User: The target is a polymerase nucleotidyl transferase domain-containing protein from Bifidobacteriaceae: MANNIASSNSLAIGASELTPIAVKNLCEKTARKLGVDELYLFGSVARNAANRDSDVDFIYKIRNDPNPQSPQSAIEEARKKQELRLALSECLGRKVDLVNKDYVTKPLCDGGDAELQRKAFITAINKQPIYKII

The starting antibody Fv is: VH: QVQLQESGPGLVKPSETLSLTCTVSGFLVGDYLWHWVRQAPGKGLEWLGVIDYDRQTGYNTPFTSRLTISVDTSKNQFSLKLSSVTAADTAVYYCARILDSAFDHWGQGTLVTVSS VL: EIVLTQSPDFQSVTPKEKVTITCRASQSVGALLHWYQQKPDQSPKLLIKHADDLESGIPSRFSGSGSGTDFTLTINSLEAEDAATYYCQQSNSLPLTFGQGTKLEIK

This is the structural model for those sequences.
Amino acid sequence: MANNIASSNSLAIGASELTPIAVKNLCEKTARKLGVDELYLFGSVARNAANRDSDVDFIYKIRNDPNPQSPQSAIEEARKKQELRLALSECLGRKVDLVNKDYVTKPLCDGGDAELQRKAFITAINKQPIYKII
Amino acid sequence: QVQLQESGPGLVKPSETLSLTCTVSGFLVGDYLWHWVRQAPGKGLEWLGVIDYDRQTGYNTPFTSRLTISVDTSKNQFSLKLSSVTAADTAVYYCARILDSAFDHWGQGTLVTVSS
Amino acid sequence: EIVLTQSPDFQSVTPKEKVTITCRASQSVGALLHWYQQKPDQSPKLLIKHADDLESGIPSRFSGSGSGTDFTLTINSLEAEDAATYYCQQSNSLPLTFGQGTKLEIK
């Protein structure tokens, strides 16, 4: 079916050429223009284990809003995340997955299945290479 | 090929609800965030609001009590309702998409006149 | 809300001259400032995104510059077809906002 990600059929970089340095070269300028303060590559590309079907995984931090009043932050974050995801996907010709850095860095608390999943993710991230793009 | 098309009544009476639909072709409505923008005759552009595919919305402050934006994925459409309209709501209404932070696709616009 | 103020509001211009339009933001928008052209009875058309990235299909006589709060659109050799209203728009923060517009006419 029609897929708007990479709809121009821009050249997708091959799996063996999809390296952290290549990702930085293709994505850094676009991410900075979108207001990204920090961008980290993780997952199969960061491990040099990507295949032709691999998504490209990033942790991101977008520049703080001068007015940090909490509730409108959800739609603002959703908007900026979507714009960043689509722009990076266009740069790379591949699907992009994004994790907000706040998910990784917020304090751990007691409890539930979601917090256990977050702990497991943080543990997994700490055991693999992470490449700083920005 | 890729088009956004506004539709709805061109004349609305004061105090009633303005209702418009944007039909999307060439894109899946669930893949993007969708915006409404308006322009009063002889005036500048005014952003109204945005909806995502999880149906979260953001509305410009003057409109938070009157504006509803919704999505119908089965028809590949999104819609605007603006309640309690006055003559100040007379404008050309555009549906639009943002890509790379900028409005890259706009509908042709539809004039809605609020008049008794 | 971020207010965008364009200058001038209106300019009558001789063909082949250089035209400069400015946009000032009330607070920093980084590079998230875009320029549109709107001709009578038409939808806006994206010219420049991210302050200085010329959109595909737009003539190279158009250029943009700036970051933060001060931005400029330049038309280096005006053509008759460039008579239009020009808007800047920021996407740094909701609500998204437009400048008040700059109308260019041909002398």
């Amino acid at each position: 079916m029609a897929n708007n990600i990479a709809s121009s059929n821009s050249l997708a970089i091959g799996a063996s050429e999809l390296t952290p340095i290549a990702v930085k070269n293709l994505c850094e300028k676009t991410a900075r223009k979108l207001g990204v303060d920090e961008l980290y590559l993780f997952g199969s590309v960061a491990r040099n284990a990507a295949n032709r079907d691999s998504d490209v995984d990033f942790i991101y931090k977008i520049r703080n809003d001068p007015n940090p009043q909490s509730p409108q932050s959800a739609i603002e974050e959703a908007r900026k995340k979507q714009e960043l995801r689509l722009a990076l996907s266009e740069c790379l010709g591949r699907k992009v997955d994004l994790v907000n850095k706040d998910y990784v860095t917020k304090p751990l608390c007691d409890g539930g299945d979601a917090e256990l999943q977050r702990k497991a993710f943080i543990t997994a991230i700490n055991k693999q290479p992470i490449y700083k793009i920005i | 090929q890729v088009q956004l098309q506004e539709s709805g009544p061109g004349l609305v009476k004061p105090s009633e609800t303005l209702s418009l639909t944007c039909t999307v072709s060439g894109f899946l409505v669930g893949d993007y965030l969708w915006h409404w923008v308006r322009q009063a005759p002889g005036k500048g552009l005014e952003w109204l609001g945005v909806i995502d595919y999880d149906r979260q919305t953001g509305y410009n402050t003057p409109f938070t009590s009157r504006l509803t934006i919704s999505v119908d994925t089965s028809k590949n459409q999104f819609s605007l309702k603006l309640s309690s309209v006055t003559a100040a709501d007379t404008a050309v209404y555009y549906c639009a998409r943002i890509l790379d932070s900028a409005f890259d696709h706009w509908g042709q616009g539809t004039l809605v006149t609020v008049s008794s | 809300e971020i207010v965008l103020t364009q200058s001038p509001d209106f300019q009558s211009v001789t063909p082949k001259e250089k035209v400069t339009i400015t946009c000032r933001a009330s607070q920093s928008v980084g590079a998230l400032l875009h320029w549109y052209q709107q001709k009578p009875d038409q939808s806006p058309k994206l010219l420049i995104k991210h302050a200085d990235d010329l959109e595909s299909g737009i003539p190279s006589r158009f250029s943009g510059s700036g970051s933060g709060t001060d931005f400029t659109l330049t038309i280096n050799s005006l053509e008759a077809e460039d008579a239009a209203t020009y808007y800047c728009q920021q996407s740094n923060s909701l609500p998204l906002t437009f400048g008040q517009g700059t109308k260019l006419e041909i002398k």

Where does it sit?

Model: It faces target helices that mix charged residues, including K33, R79 and E83, with nonpolar ones such as L34 and L86. HC and LC mark the antibody's heavy and light chains, numbered sequentially along each; residues without a chain label are the target's. All structures and effects here are computed predictions, and real binding may differ.

User: HC I98 in CDR-H3 rests against E83. What does HC I98->S do?

Model: It is predicted to boost binding, so this becomes the working design. Serine only grazes E83, and LC H50 gains a backbone hydrogen bond with K33. A small polar group may suit the acidic neighbour better than a bulky hydrocarbon.

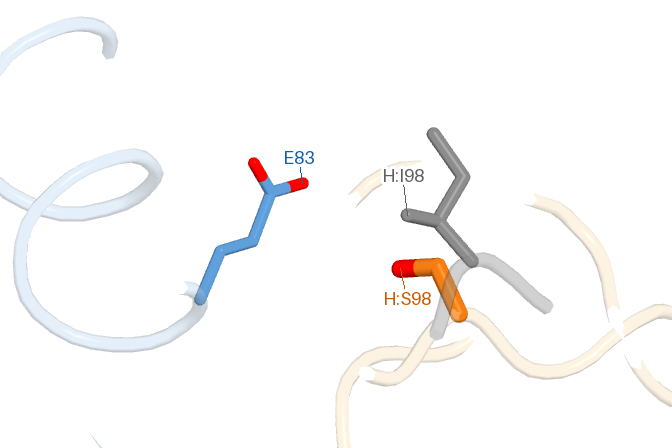
HC I98->S beside E83, with the old side chain gray, the new one orange and target residues blue. Throughout, dashed lines are the polar contacts of just the one model drawn; only those that persist from model to model count as bonds in the text.

User: From that faint contact with E83, what about HC S98->L?

Model: The design is far less likely to bind, by the model, and serine stays. There is no reliable pose to inspect, but with both leucine and isoleucine trailing serine, space here is probably limited.

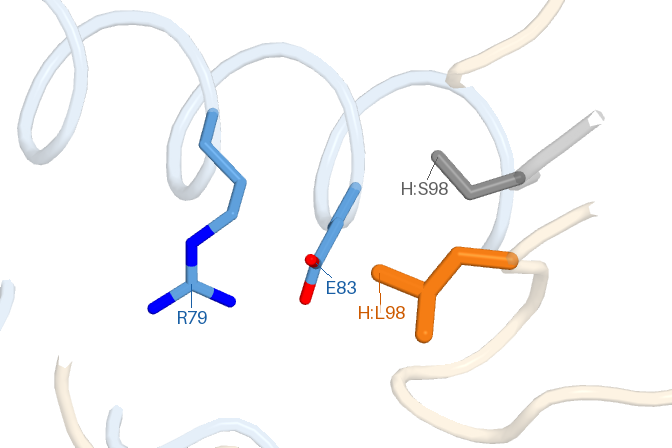
HC S98->L, shown with R79 and E83.

User: HC S101, also in CDR-H3, brushes L34 and E83. How does HC S101->I fare?

Model: The modelled interaction gets weaker, and the change is dropped. The antibody sits differently, with the isoleucine against I75 and A78. The branched side chain may not fit the previous arrangement.

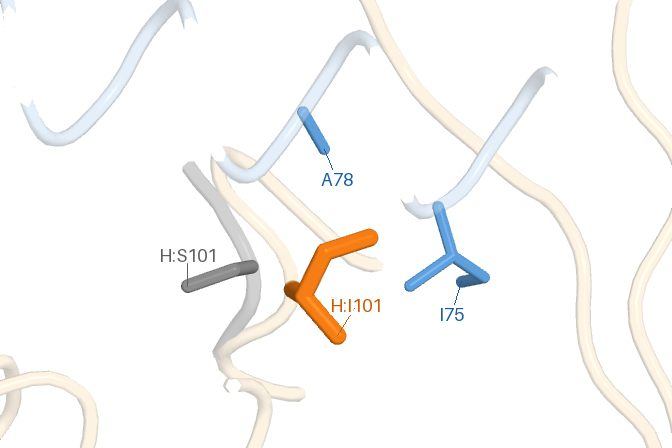
HC S101->I with I75 and A78, the old binder overlaid on the new pose.

User: In CDR-H2, HC Y53 leans on Q82. What follows from HC Y53->P?

Model: The modelled interaction gets stronger, and proline joins the working design. It still meets Q82, while HC L33 loses its contact with R79. The contacts don't explain the gain, though proline may stiffen the loop in a useful shape.

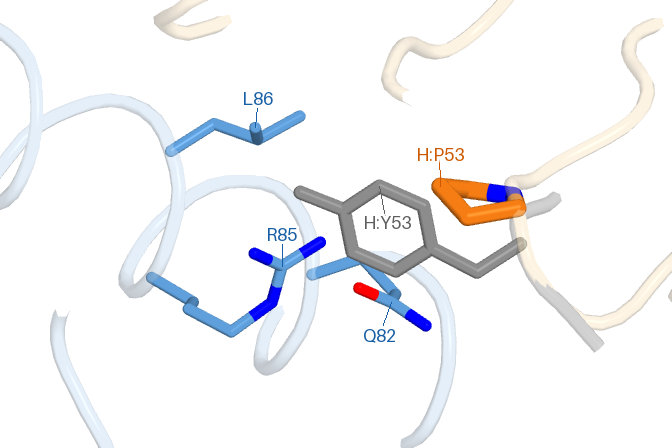
HC Y53->P near Q82, R85 and L86.

User: Its neighbour HC D52 also lies against Q82. And HC D52->L?

Model: By the model, this design is more likely to bind, so leucine is carried forward. It settles against I75, A78 and R79, although HC D54 loses a hydrogen bond to Q82. Covering that largely nonpolar patch, which aspartate suits poorly, plausibly outweighs the loss.

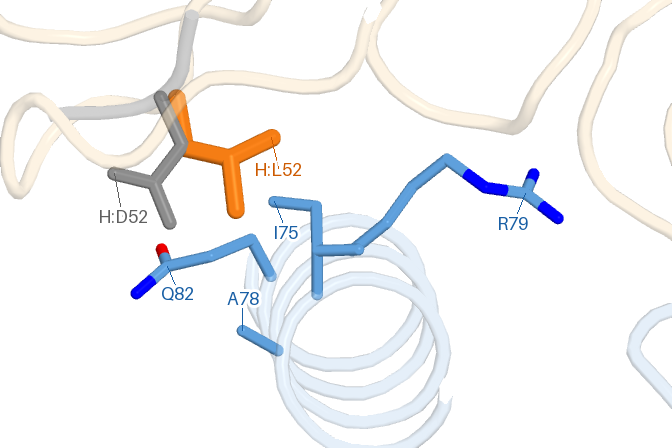
HC D52->L among I75, A78, R79 and Q82.

User: Back in CDR-H3, HC L99 presses on L86. What happens with HC L99->E?

Model: It is predicted to diminish binding sharply, so leucine stays. Glutamate finds no lasting contact, and the antibody adopts another pose. A charge is probably a poor partner for the hydrocarbon side chain of L86.

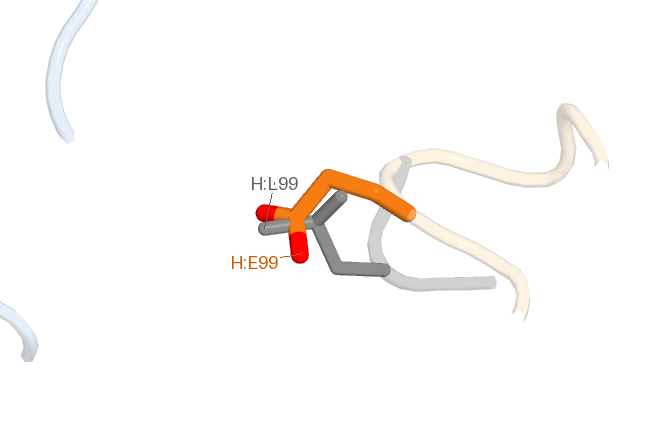
HC L99->E, with the old binder overlaid on the new pose.

User: HC F27 in CDR-H1 has no consistent contact with the target. What about HC F27->R?

Model: Predicted binding is about the same, and the working design keeps phenylalanine. Arginine doesn't engage the target either, which suggests this position lies outside the interface proper.

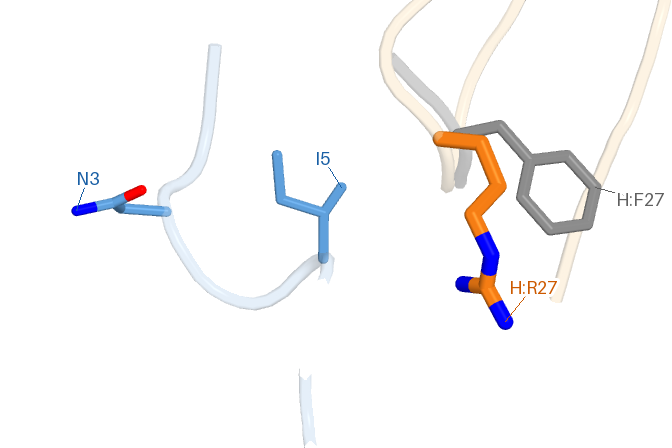
HC F27->R, shown with N3 and I5.

User: This round takes HC L99, the partner of L86, and makes HC L99->M. What results?

Model: The modelled interaction holds roughly level, so leucine remains. Methionine keeps the contact with L86 and also reaches E90. Its flexible, nonpolar chain seems able to do the same job, with no evident benefit from the extra reach.

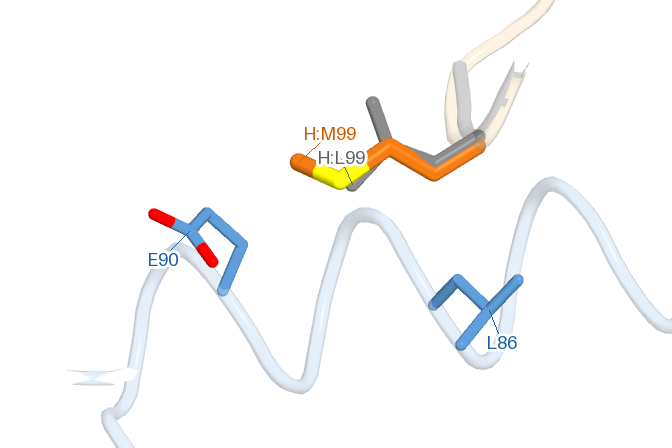
HC L99->M beside L86 and E90.

User: LC N92 in CDR-L3 makes backbone hydrogen bonds with R79 and K80. How does LC N92->Q compare?

Model: It is about as likely to bind, by the model, and is not adopted. Glutamine makes the same bonds, which may be insensitive to side-chain length because they involve the backbone.

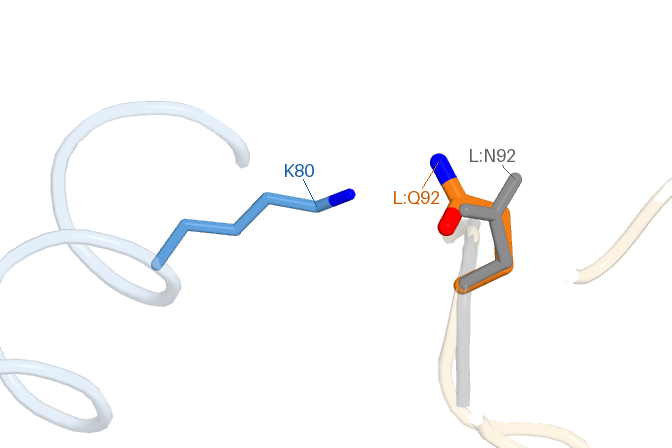
LC N92->Q next to K80.

User: In CDR-L1, LC L32 sits against L34. What does LC L32->D do?

Model: This change is predicted to diminish binding and is set aside. Aspartate leaves L34 and only skims K33, while LC A31 loses its contact with K33. Hydrogen bonds appear between HC S101 and E83 and, through backbone, between HC Y59 and Q72, but apparently cannot replace the lost nonpolar packing.

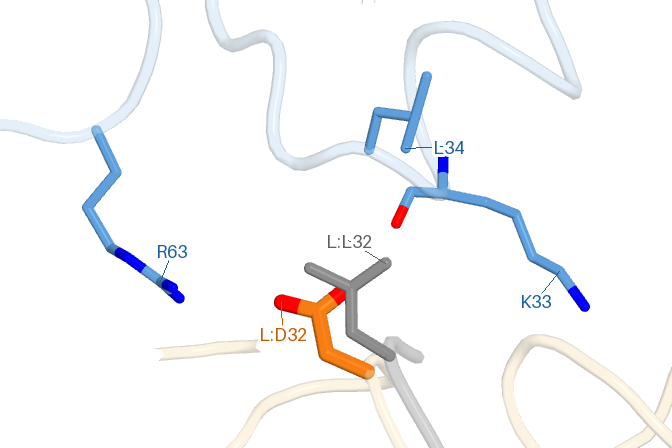
LC L32->D with K33, L34 and R63.

User: And LC L32->V, at that same contact with L34?

Model: Predicted binding hardly moves, and leucine is retained. Valine touches K33 and L34 only lightly, but LC H50 now meets L34 and HC D100 meets A87. Those contacts may compensate for the shorter side chain, and valine brings no charge to a nonpolar spot.

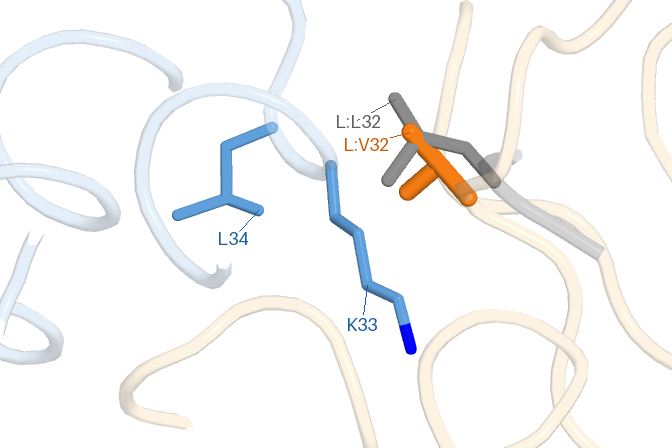
LC L32->V beside K33 and L34.

User: LC L94 in CDR-L3 lies across I75, E76 and R79, with a backbone hydrogen bond to E76. What about LC L94->F?

Model: The modelled interaction is essentially unchanged, so the working design stands. Phenylalanine preserves all those contacts. Elsewhere, HC L33 regains R79, and HC Q56 meets I75 as HC L52 loses it. This surface seems to accept either large nonpolar residue.

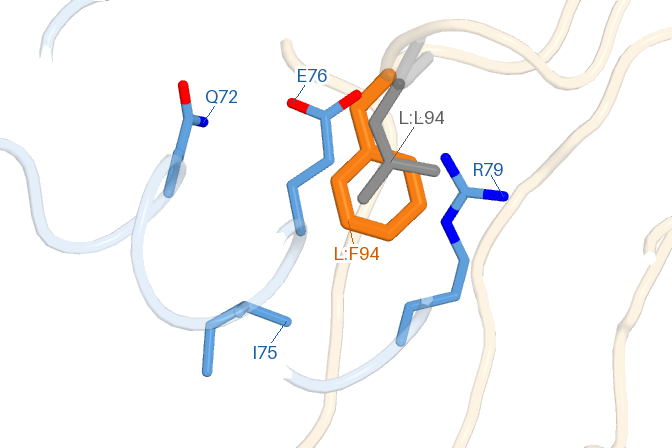
LC L94->F among Q72, I75, E76 and R79.

User: LC H50 in CDR-L2 rests on K33 and shares a backbone hydrogen bond with it. How does LC H50->Q fare?

Model: The model rates it about equally likely to bind, and histidine stays. Glutamine reproduces both interactions, so a polar side chain of similar reach appears sufficient.

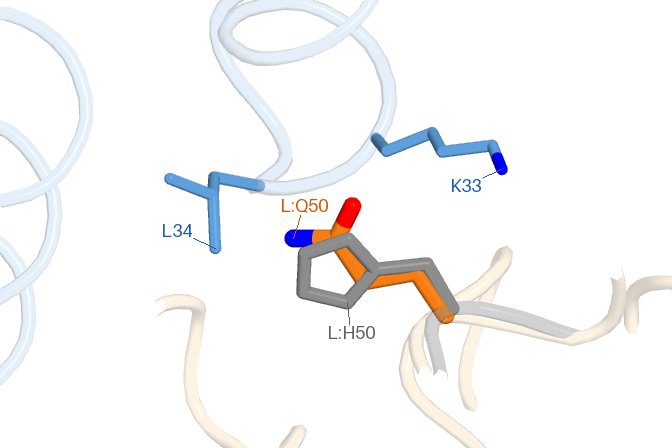
LC H50->Q near K33 and L34.

User: HC L33 in CDR-H1 now sits against E83. What comes of HC L33->R?

Model: The modelled interaction gets much weaker, and the change is rejected. No dependable pose emerges, so the cause is uncertain. Arginine could in principle pair with E83, but it may be too long for the space or be repelled by nearby R79.

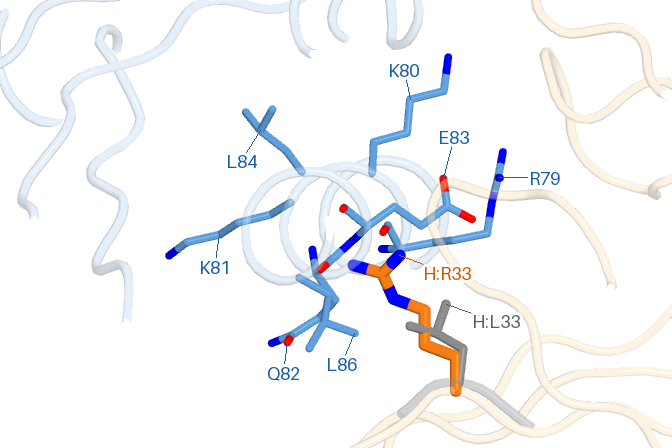
HC L33->R overlaid on the earlier design's pose, with target residues including R79, Q82, E83 and L86.

User: HC S101 still just brushes L34 and E83. What about HC S101->Y?

Model: By the model, the antibody becomes far less likely to bind, so serine is kept. The variant cannot be placed with confidence. Together with the isoleucine round, this suggests the position has little room for bulk.

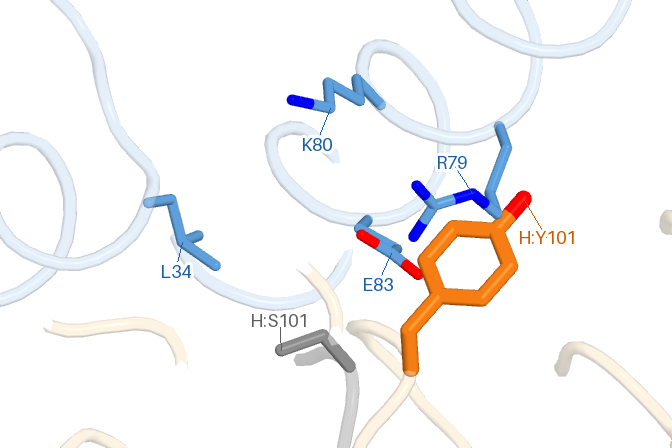
HC S101->Y overlaid on the earlier design's pose, with L34, R79, K80 and E83.

User: With HC L99 resting on L86, what does HC L99->S do?

Model: It is predicted to diminish binding greatly and is discarded. The pose shifts, and serine makes only glancing contact with E83, L86 and A87. Since methionine is tolerated while glutamate and serine are not, this position probably needs both size and nonpolar character.

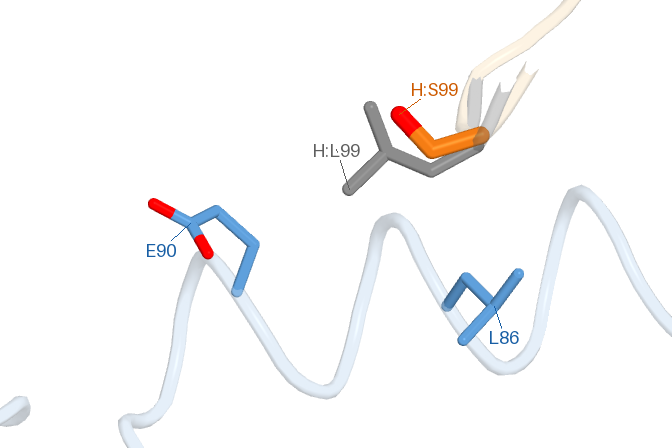
HC L99->S beside L86 and E90.

User: Which design ranks best overall?

Model: The one carrying HC I98->S, HC Y53->P and HC D52->L. Its predicted interface is confident, and by the model it is far more likely to bind than the start: VH: QVQLQESGPGLVKPSETLSLTCTVSGFLVGDYLWHWVRQAPGKGLEWLGVILPDRQTGYNTPFTSRLTISVDTSKNQFSLKLSSVTAADTAVYYCARSLDSAFDHWGQGTLVTVSS VL: EIVLTQSPDFQSVTPKEKVTITCRASQSVGALLHWYQQKPDQSPKLLIKHADDLESGIPSRFSGSGSGTDFTLTINSLEAEDAATYYCQQSNSLPLTFGQGTKLEIK

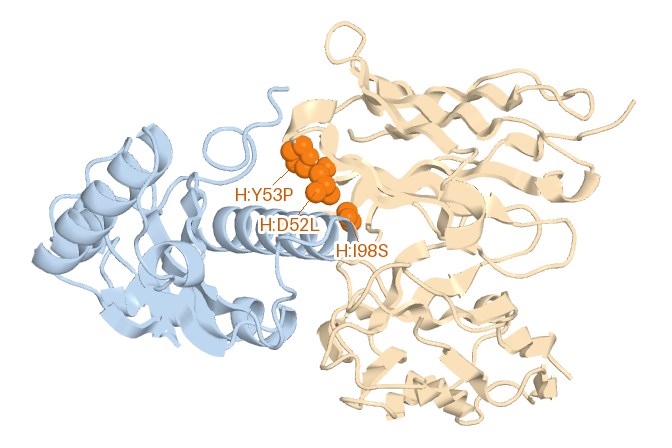
The whole final complex, with the target pale blue, the binder pale orange and side chains that differ from the start as orange spheres.

User: What does this target want from a binder?

Model: The predictions favor nonpolar side chains over its nonpolar patches: leucine or methionine at HC 99 for L86, which HC Y32 also covers; leucine at HC 52 for I75, A78 and R79; leucine or valine at LC 32 near L34; and leucine or phenylalanine at LC 94 along I75, E76 and R79.

They also favor proline at HC 53 against Q82, and small serines at HC 98 and HC 101 near E83. Backbone hydrogen bonds at LC 50 and LC 92 survive a change to glutamine. LC D52 and LC D53 form salt bridges with K33, the latter also with K29, though no round tests their importance.

The predictions argue against bulk at HC 98 or HC 101, arginine in place of HC L33, an acidic residue at LC 32, and an acidic or small polar residue at HC 99.